Client: The target is a bacterial rRNA small subunit methyltransferase F RNA-binding PUA-like domain-containing protein.

Target sequence: MLVSVSLPEQQAVLEYWSTRFGVPSTALAGLRFLVRGKNFWAITELTGLEEPLAVLKVEAAGLPFLRKRRGVWKPTTAALLLLGDTVTKNVIDLSEETVDPFLRGKTLPGPFPVEGGYVAVRYEEKMLGCALLGKAGLKSQLPRAWVETLLSGRPGMDEDV

Starting minibinder: LAYLKVRLDEDLKDENGKPFDDVPARTIPDPDDPDQFIVVVKDDDGETRYYFDAQAKRLRKIR

Modelled complex:
């Protein structure tokens, strides 16, 4: 069941977002973090949450935010979308030439002026979500449903083409 | 961002004292009282809403 993070866990989450993505702690101040195993969720901090959390068996809550992986942490695309312009470090701006190949899952060759591993990607100053920068290049980590939504909204694109 | 997905089990009872049996539900904030939560259970026939009494571990049916 999901439980509230401990104070050390909360501090580690805040430090991760600041160090990896330049997100100030003030951007996270209205959130409560919940954890089960290696998965973190965020909900809006509300009066009255203590009673449901103490009494009910909580399986999921709000927005998936982080995953602990072996050796590294992975941000969710949902968290990056919520945090938006507060993400200022390890951000790659895609071009008109690269956004469609990226959305279709092609590996974009480098170099990119960011640290390797999980990074954020934007297009036209709007956050798209999470990507992985490895030796072969940059590859999308966007959820399939989000990719479908993004492709449907592009000029000249139809469903199923 | 304020939804909890929960399971209602034998530790919780309705207003008649009948325990729940592993029922999936979710919470939402009460629109008339921001310090309270409503429990919502959906089934094939619709949804049932409950006021939540945490101290008594009771759910009281709405409508």
């Amino acid at each position: 069941m999901l439980v509230s993070v401990s104070l050390p866990e909360q501090q580690a989450v805040l430090e991760y977002w600041s160090t990896r993505f330049g997100v100030p702690s003030t951007a996270l101040a209205g959130l409560r973090f919940l954890v089960r195993g290696k998965n973190f969720w965020a909900i809006t901090e509300l009066t009255g949450l203590e009673e449901p959390l103490a009494v009910l068996k909580v399986e999921a809550a709000g927005l998936p935010f982080l995953r602990k992986r072996r050796g590294v942490w992975k941000p969710t695309t949902a968290a990056l979308l919520l945090l938006g312009d507060t993400v200022t470090k390890n951000v790659i701006d895609l071009s008109e030439e690269t956004v469609d190949p990226f959305l279709r899952g092609k590996t974009l060759p480098g170099p990119f002026p960011v640290e390797g591993g999980y990074v954020a990607v934007r297009y036209e100053e709007k956050m798209l979500g999470c990507a992985l920068l490895g030796k072969a290049g940059l590859k999308s980590q966007l959820p399939r449903a989000w990719v479908e939504t993004l492709l449907s909204g592009r000029p000249g694109m139809d469903e199923d083409v | 961002l304020a939804y909890l997905k929960v399971r209602l089990d034998e530790d919780l009872k309705d207003e008649n004292g009948k325990p729940f049996d592993d029922v999936p539900a979710r919470t939402i904030p009460d629109p008339d009282d921001p310090d309270q939560f409503i429990v919502v259970v959906k089934d094939d026939d619709g949804e049932t809403r409950y006021y939540f009494d945490a101290q008594a571990k009771r759910l009281r049916k709405i409508r």

Consultant: None of these binders has been made or assayed, so every structure and binding effect is a prediction.

Client: The first candidate changes K to R at position 5. How does it compare with the starting design?

Consultant: The mutation is predicted to be neutral, so the start remains the baseline. Either residue, in the binder's first strand, forms backbone hydrogen bonds with target E59 and A60 and rests against A60. Backbone pairing probably cares little which long, positive side chain is attached.

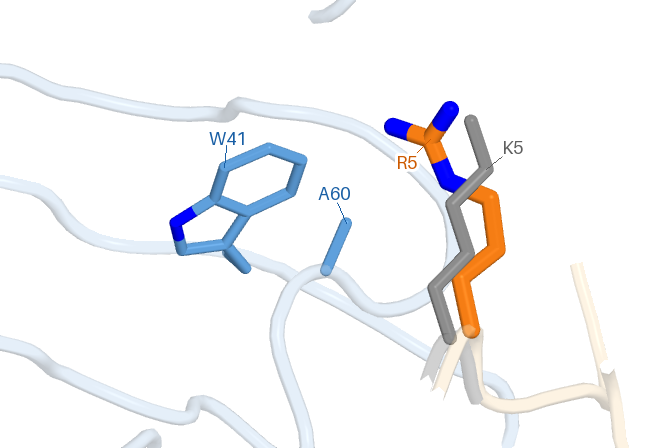
K to R at position 5 near target W41 and A60, with the old side chain gray, the new one orange and target residues blue. Dashes in these pictures mark polar contacts in a single prediction; the text follows the consensus of the predictions, so the two can differ.

Client: What about V to H at position 6 with F to Y at position 37?

Consultant: This candidate underperforms badly in silico and is dropped. In the baseline, V6 lies against target L56, K57 and V58, while F37, in the third strand, covers target G48, L49 and P52. The candidate cannot be placed reliably, so its contacts are unknown. Adding polar groups to these largely greasy sites may be costly, but either mutation could be responsible.

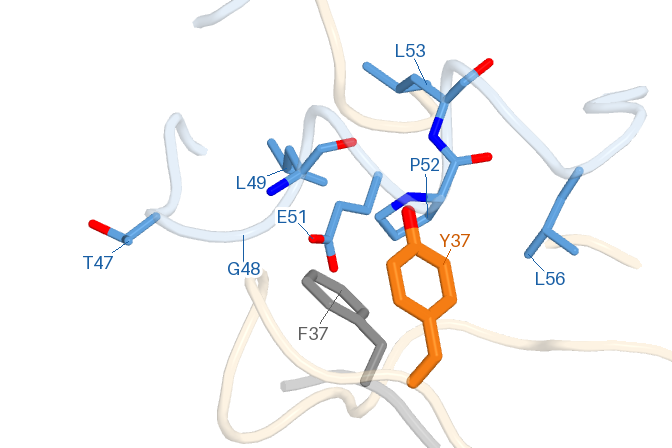
F to Y at position 37, overlaid on the baseline pose, with target L49, P52, L53 and L56 among the surrounding residues.

Client: And R to K at position 7?

Consultant: The predicted effect is neutral, and R7 stays. Like arginine, lysine at this first-strand position makes a backbone hydrogen bond to target K57 and a salt bridge to target E59. Either positive side chain appears to suit that acidic partner.

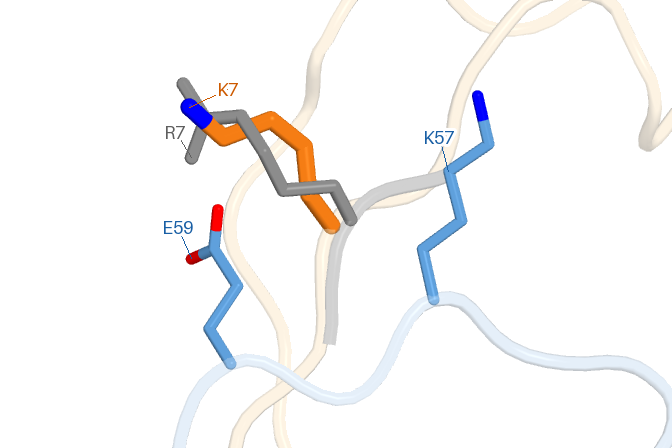
R to K at position 7, with target K57 and E59.

Client: How does D to T at position 35 fare?

Consultant: It is predicted to be beneficial and enters the baseline. In this binder loop, aspartate only grazes target T47 and G48, whereas threonine settles against T47. An uncharged side chain may be easier to hold near this target loop than a carboxylate, which prefers water.

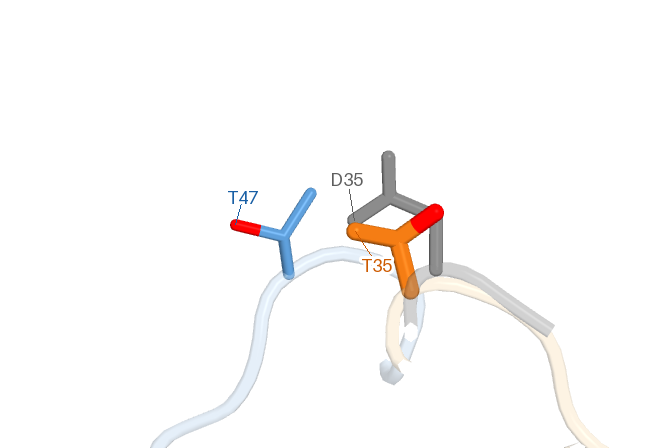
D to T at position 35, with target T47.

Client: Suppose we change A to F at position 2 and L to M at position 4.

Consultant: Together they are predicted to stabilize the complex, and both are carried forward. A2, in the binder's opening loop, hardly reaches target L46, but F2 spreads across target I43, T44, L46 and L49. In the first strand, M4 keeps leucine's contacts with target L53, V58 and A61 and adds I43. Fuller coverage of this hydrophobic surface plausibly outweighs the lost salt bridge from binder D9 to target K57, though the credit cannot be divided between the mutations.

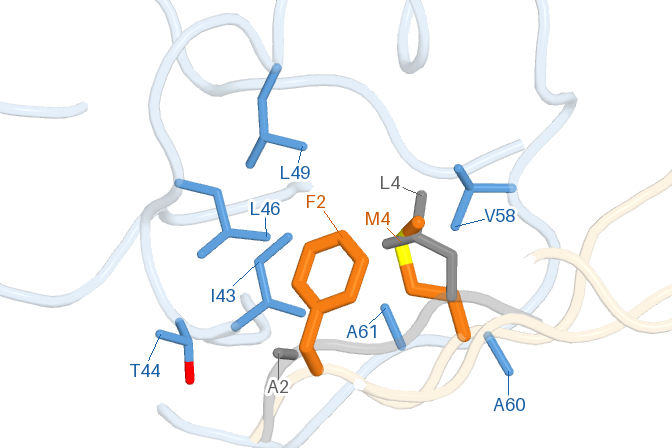
A to F at position 2 and L to M at position 4, with target residues including I43, L46, L49, V58 and A61.

Client: What does Q to M at position 36 do?

Consultant: It is predicted to be deleterious, so Q36 stays. This loop glutamine just brushes target L46, and methionine finds no lasting partner. Binder M4 also loses target I43 and A61, although contacts form elsewhere. The added hydrophobic surface seems to go unused.

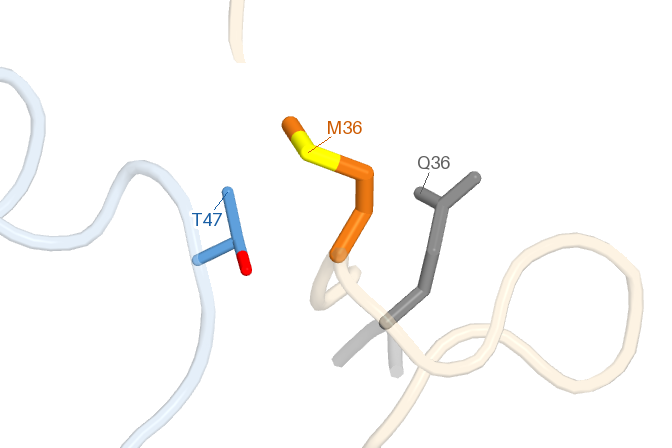
Q to M at position 36, with target T47.

Client: And T to R at position 35?

Consultant: The prediction is neutral, leaving T35 in place. In the current baseline, threonine only skims target L46, and arginine is similarly marginal near L46 and T47. Since such different side chains do about equally well, the earlier gain may owe more to removing aspartate than to a specific threonine contact.

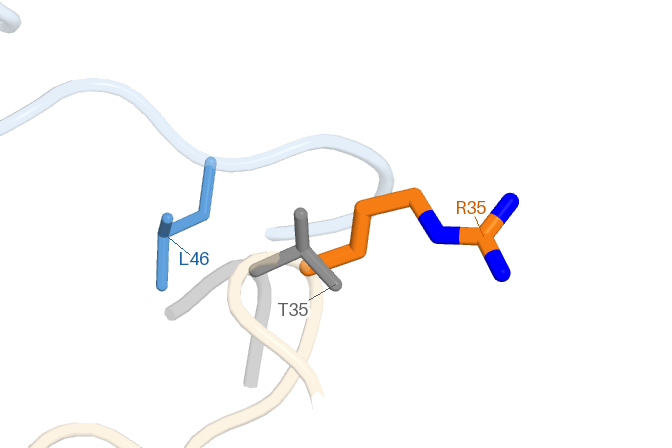
T to R at position 35, with target L46.

Client: What happens with R to Y at position 7?

Consultant: The candidate underperforms in silico and is set aside. Tyrosine keeps the backbone bond to target K57 and reaches target M1, but a neutral hydrogen bond replaces the salt bridge to target E59. Binder D9 regains its salt bridge to target K57, apparently without compensating. Given that lysine is tolerated, positive charge seems to be what position 7 needs.

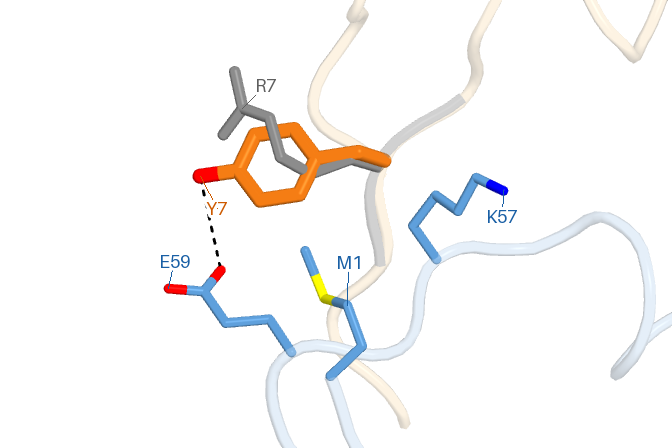
R to Y at position 7, with target M1, K57 and E59.

Client: How about F to L at position 2 with M to L at position 4?

Consultant: The pair is predicted to destabilize the complex, so F2 and M4 remain. L2 still meets target T44 and L46 but loses I43 and L49, while L4 retains target I43, L53 and V58 but loses A61. Both side chains are still hydrophobic, which suggests that reach and shape matter too, although neither mutation is isolated.

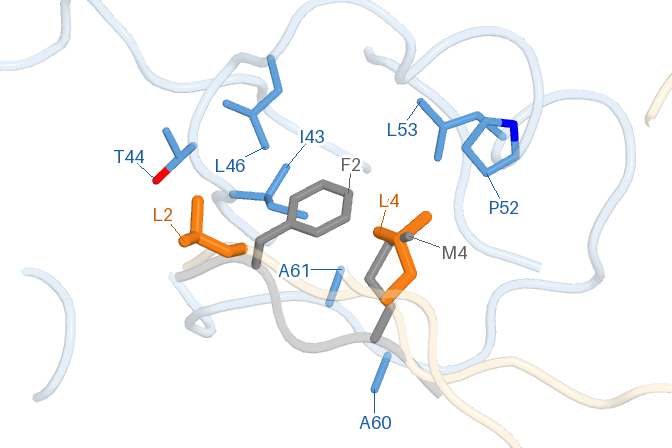
F to L at position 2 and M to L at position 4, with target residues including I43, T44, L46, L53 and A61.

Client: The next candidate has K to D at position 5 and E to D at position 15.

Consultant: This combination is predicted to be deleterious and is not kept. D5 preserves the backbone bonds to target E59 and A60, and loop position 15 has no persistent target contact with either residue. Those contacts don't explain the decline. A negative charge near target E59 could be unfavorable, and aspartate is a poor strand former, but position 15 may also contribute.

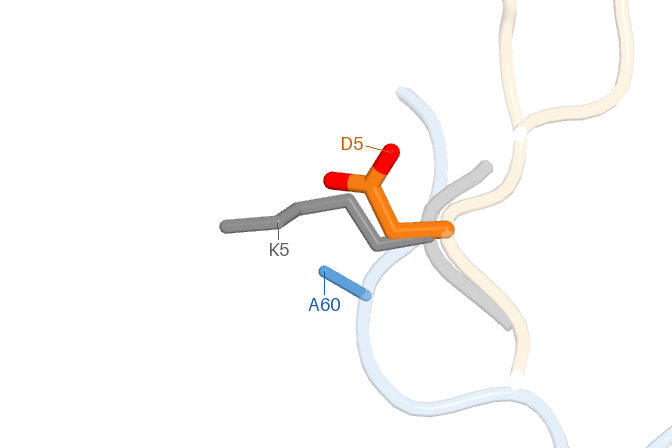
K to D at position 5, with target A60.

Client: What about F to Y at position 52?

Consultant: Tyrosine underperforms in silico, and the baseline keeps F52. Both rings, in the binder's fourth strand, lie against target E51, P52 and V55 in a helix. Tyrosine adds a hydrogen bond to E51, while binder M4 loses target I43. The new bond may not repay the cost of taking the hydroxyl out of water.

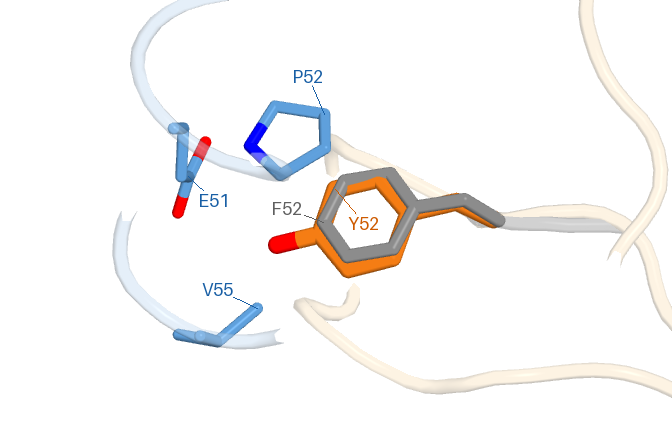
F to Y at position 52, with target E51, P52 and V55.

Client: And Y to F at position 3 with L to V at position 12?

Consultant: This candidate outperforms the baseline in silico and replaces it. Both loop positions behave much as before: residue 3 keeps its backbone hydrogen bond to target G62, and residue 12 stays at the fringe of target V55 and L56. Elsewhere, binder D9 recovers its salt bridge to target K57, and binder F52 and A54 gain target L56 and E51 respectively, while some other contacts disappear. The benefit may be indirect, and it cannot be assigned to either mutation.

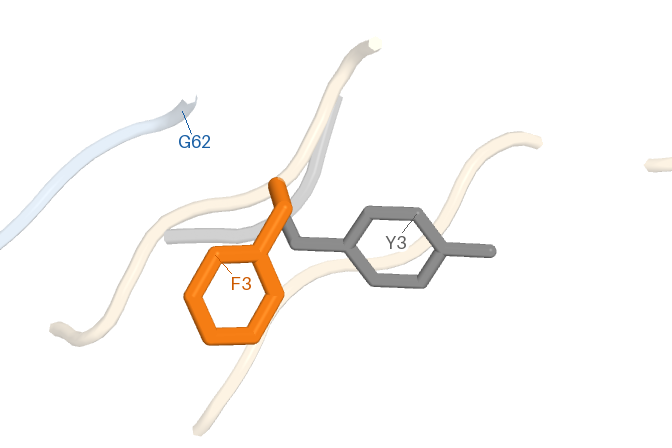
Y to F at position 3, with target G62.

Client: What is the effect of F to L at position 37?

Consultant: It is predicted to destabilize the complex, so F37 stays. Phenylalanine spans target L46, L49, P52 and L56, but leucine holds only L49 and P52. Binder P29 and T35 pick up contacts, yet the smaller side chain probably leaves this broad hydrophobic patch underfilled.

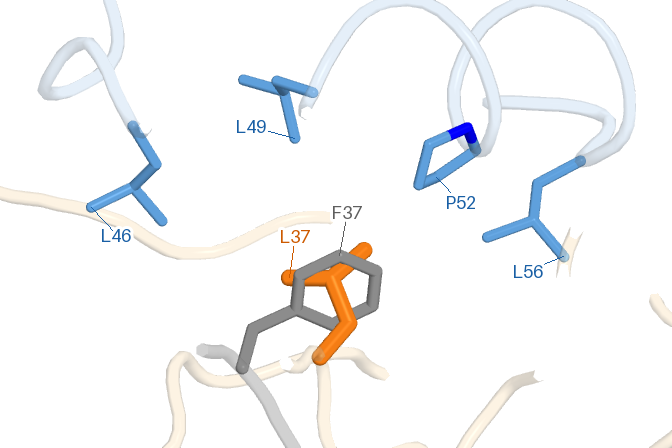
F to L at position 37, with target L46, L49, P52 and L56.

Client: And Q to F at position 36?

Consultant: The mutation is predicted to be deleterious and is discarded. Whereas glutamine only borders target L46, phenylalanine leans on target T47, and binder T35 gains a backbone bond there. However, binder M4 loses target A61 and binder F37 loses target L46. As with methionine, a hydrophobic residue here may unsettle more valuable packing.

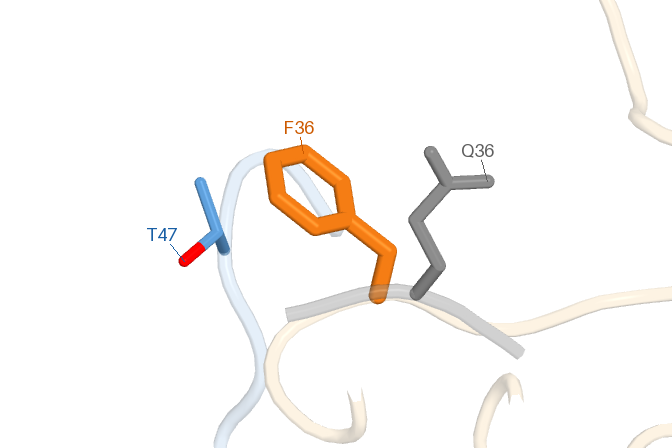
Q to F at position 36, with target T47.

Client: How do L to M at position 1 and F to H at position 2 fare?

Consultant: They underperform in silico, and neither is adopted. Binder M1 keeps leucine's contacts with target I43 and L63, extends to L31, A42 and L82, and forms a backbone bond with T44. H2, however, touches only target T44, giving up I43, L46, L49 and its own hydrogen bond to T44. The smaller, polar ring probably costs more than methionine adds, though methionine's separate effect is unknown.

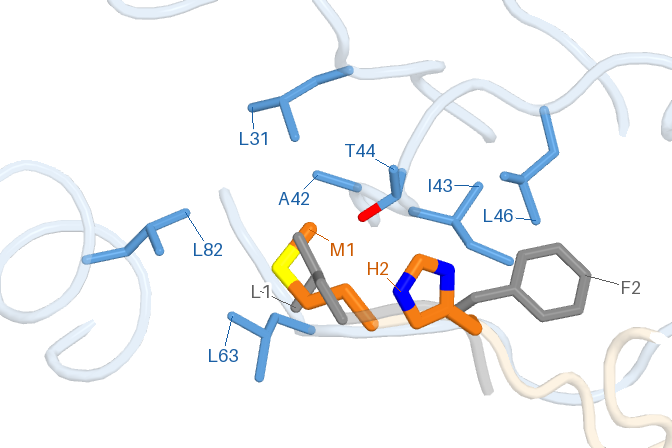
L to M at position 1 and F to H at position 2, with target L31, A42, I43, T44, L46, L63 and L82.

Client: What about F to L at position 3 with F to E at position 37?

Consultant: The pair is predicted to be strongly deleterious, and the baseline stands. L3 loses the backbone bond to target G62 and makes only glancing contact nearby. E37 keeps target P52 but gives up L46, L49 and L56, while binder F2 slips off target I43 and L49. A charge on this hydrophobic patch is a likely cause, but the lost backbone bond may matter too.

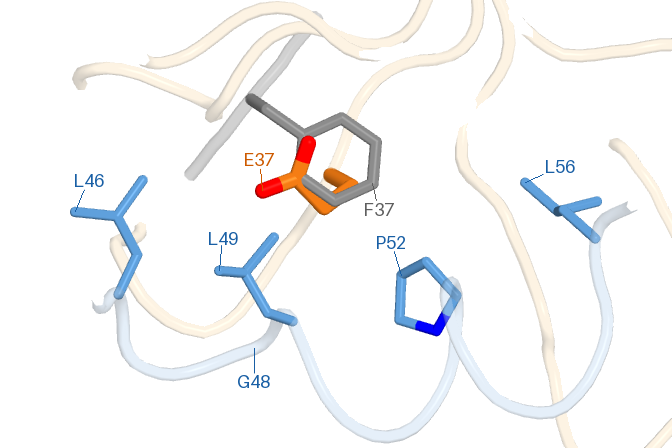
F to E at position 37, with target L46, G48, L49, P52 and L56.

Client: Which design comes out best overall?

Consultant: It combines A to F at position 2, Y to F at position 3, L to M at position 4, L to V at position 12 and D to T at position 35. It far outperforms the start in silico, with a confidently predicted interface.

Final sequence: LFFMKVRLDEDVKDENGKPFDDVPARTIPDPDDPTQFIVVVKDDDGETRYYFDAQAKRLRKIR

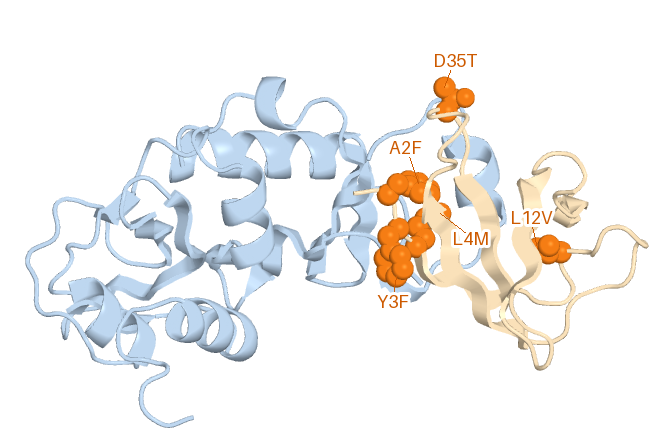
The final complex, with the target pale blue, the binder pale orange and side chains that differ from the start as orange spheres.

Client: So what does this target want from a binder?

Consultant: The predictions favor backbone pairing through binder positions 3, 5 and 7 along target K57 to G62, supported by hydrophobic packing. Binder L1, F2, M4 and V6 cover a surface including target I43, L46, L49, L53, V58 and L63, though the preferences at these positions rest on paired mutations. Single mutations support phenylalanine at position 37, over target L46, L49, P52 and L56, and at position 52, against the target helix.

At the edges, the predictions favor lysine or arginine at position 7 opposite target E59, and accept either at position 5. Binder D9 and D11 pair with target K57 in the final model. Position 35 does well with threonine, with arginine about equal, and position 36 is better left as glutamine than made hydrophobic. They argue against smaller or more polar side chains at positions 2 and 37, tyrosine at 7 or 52, and aspartate at 35 and possibly 5. An extra contact or hydrogen bond is no assurance of a predicted gain, especially if the main hydrophobic packing loosens.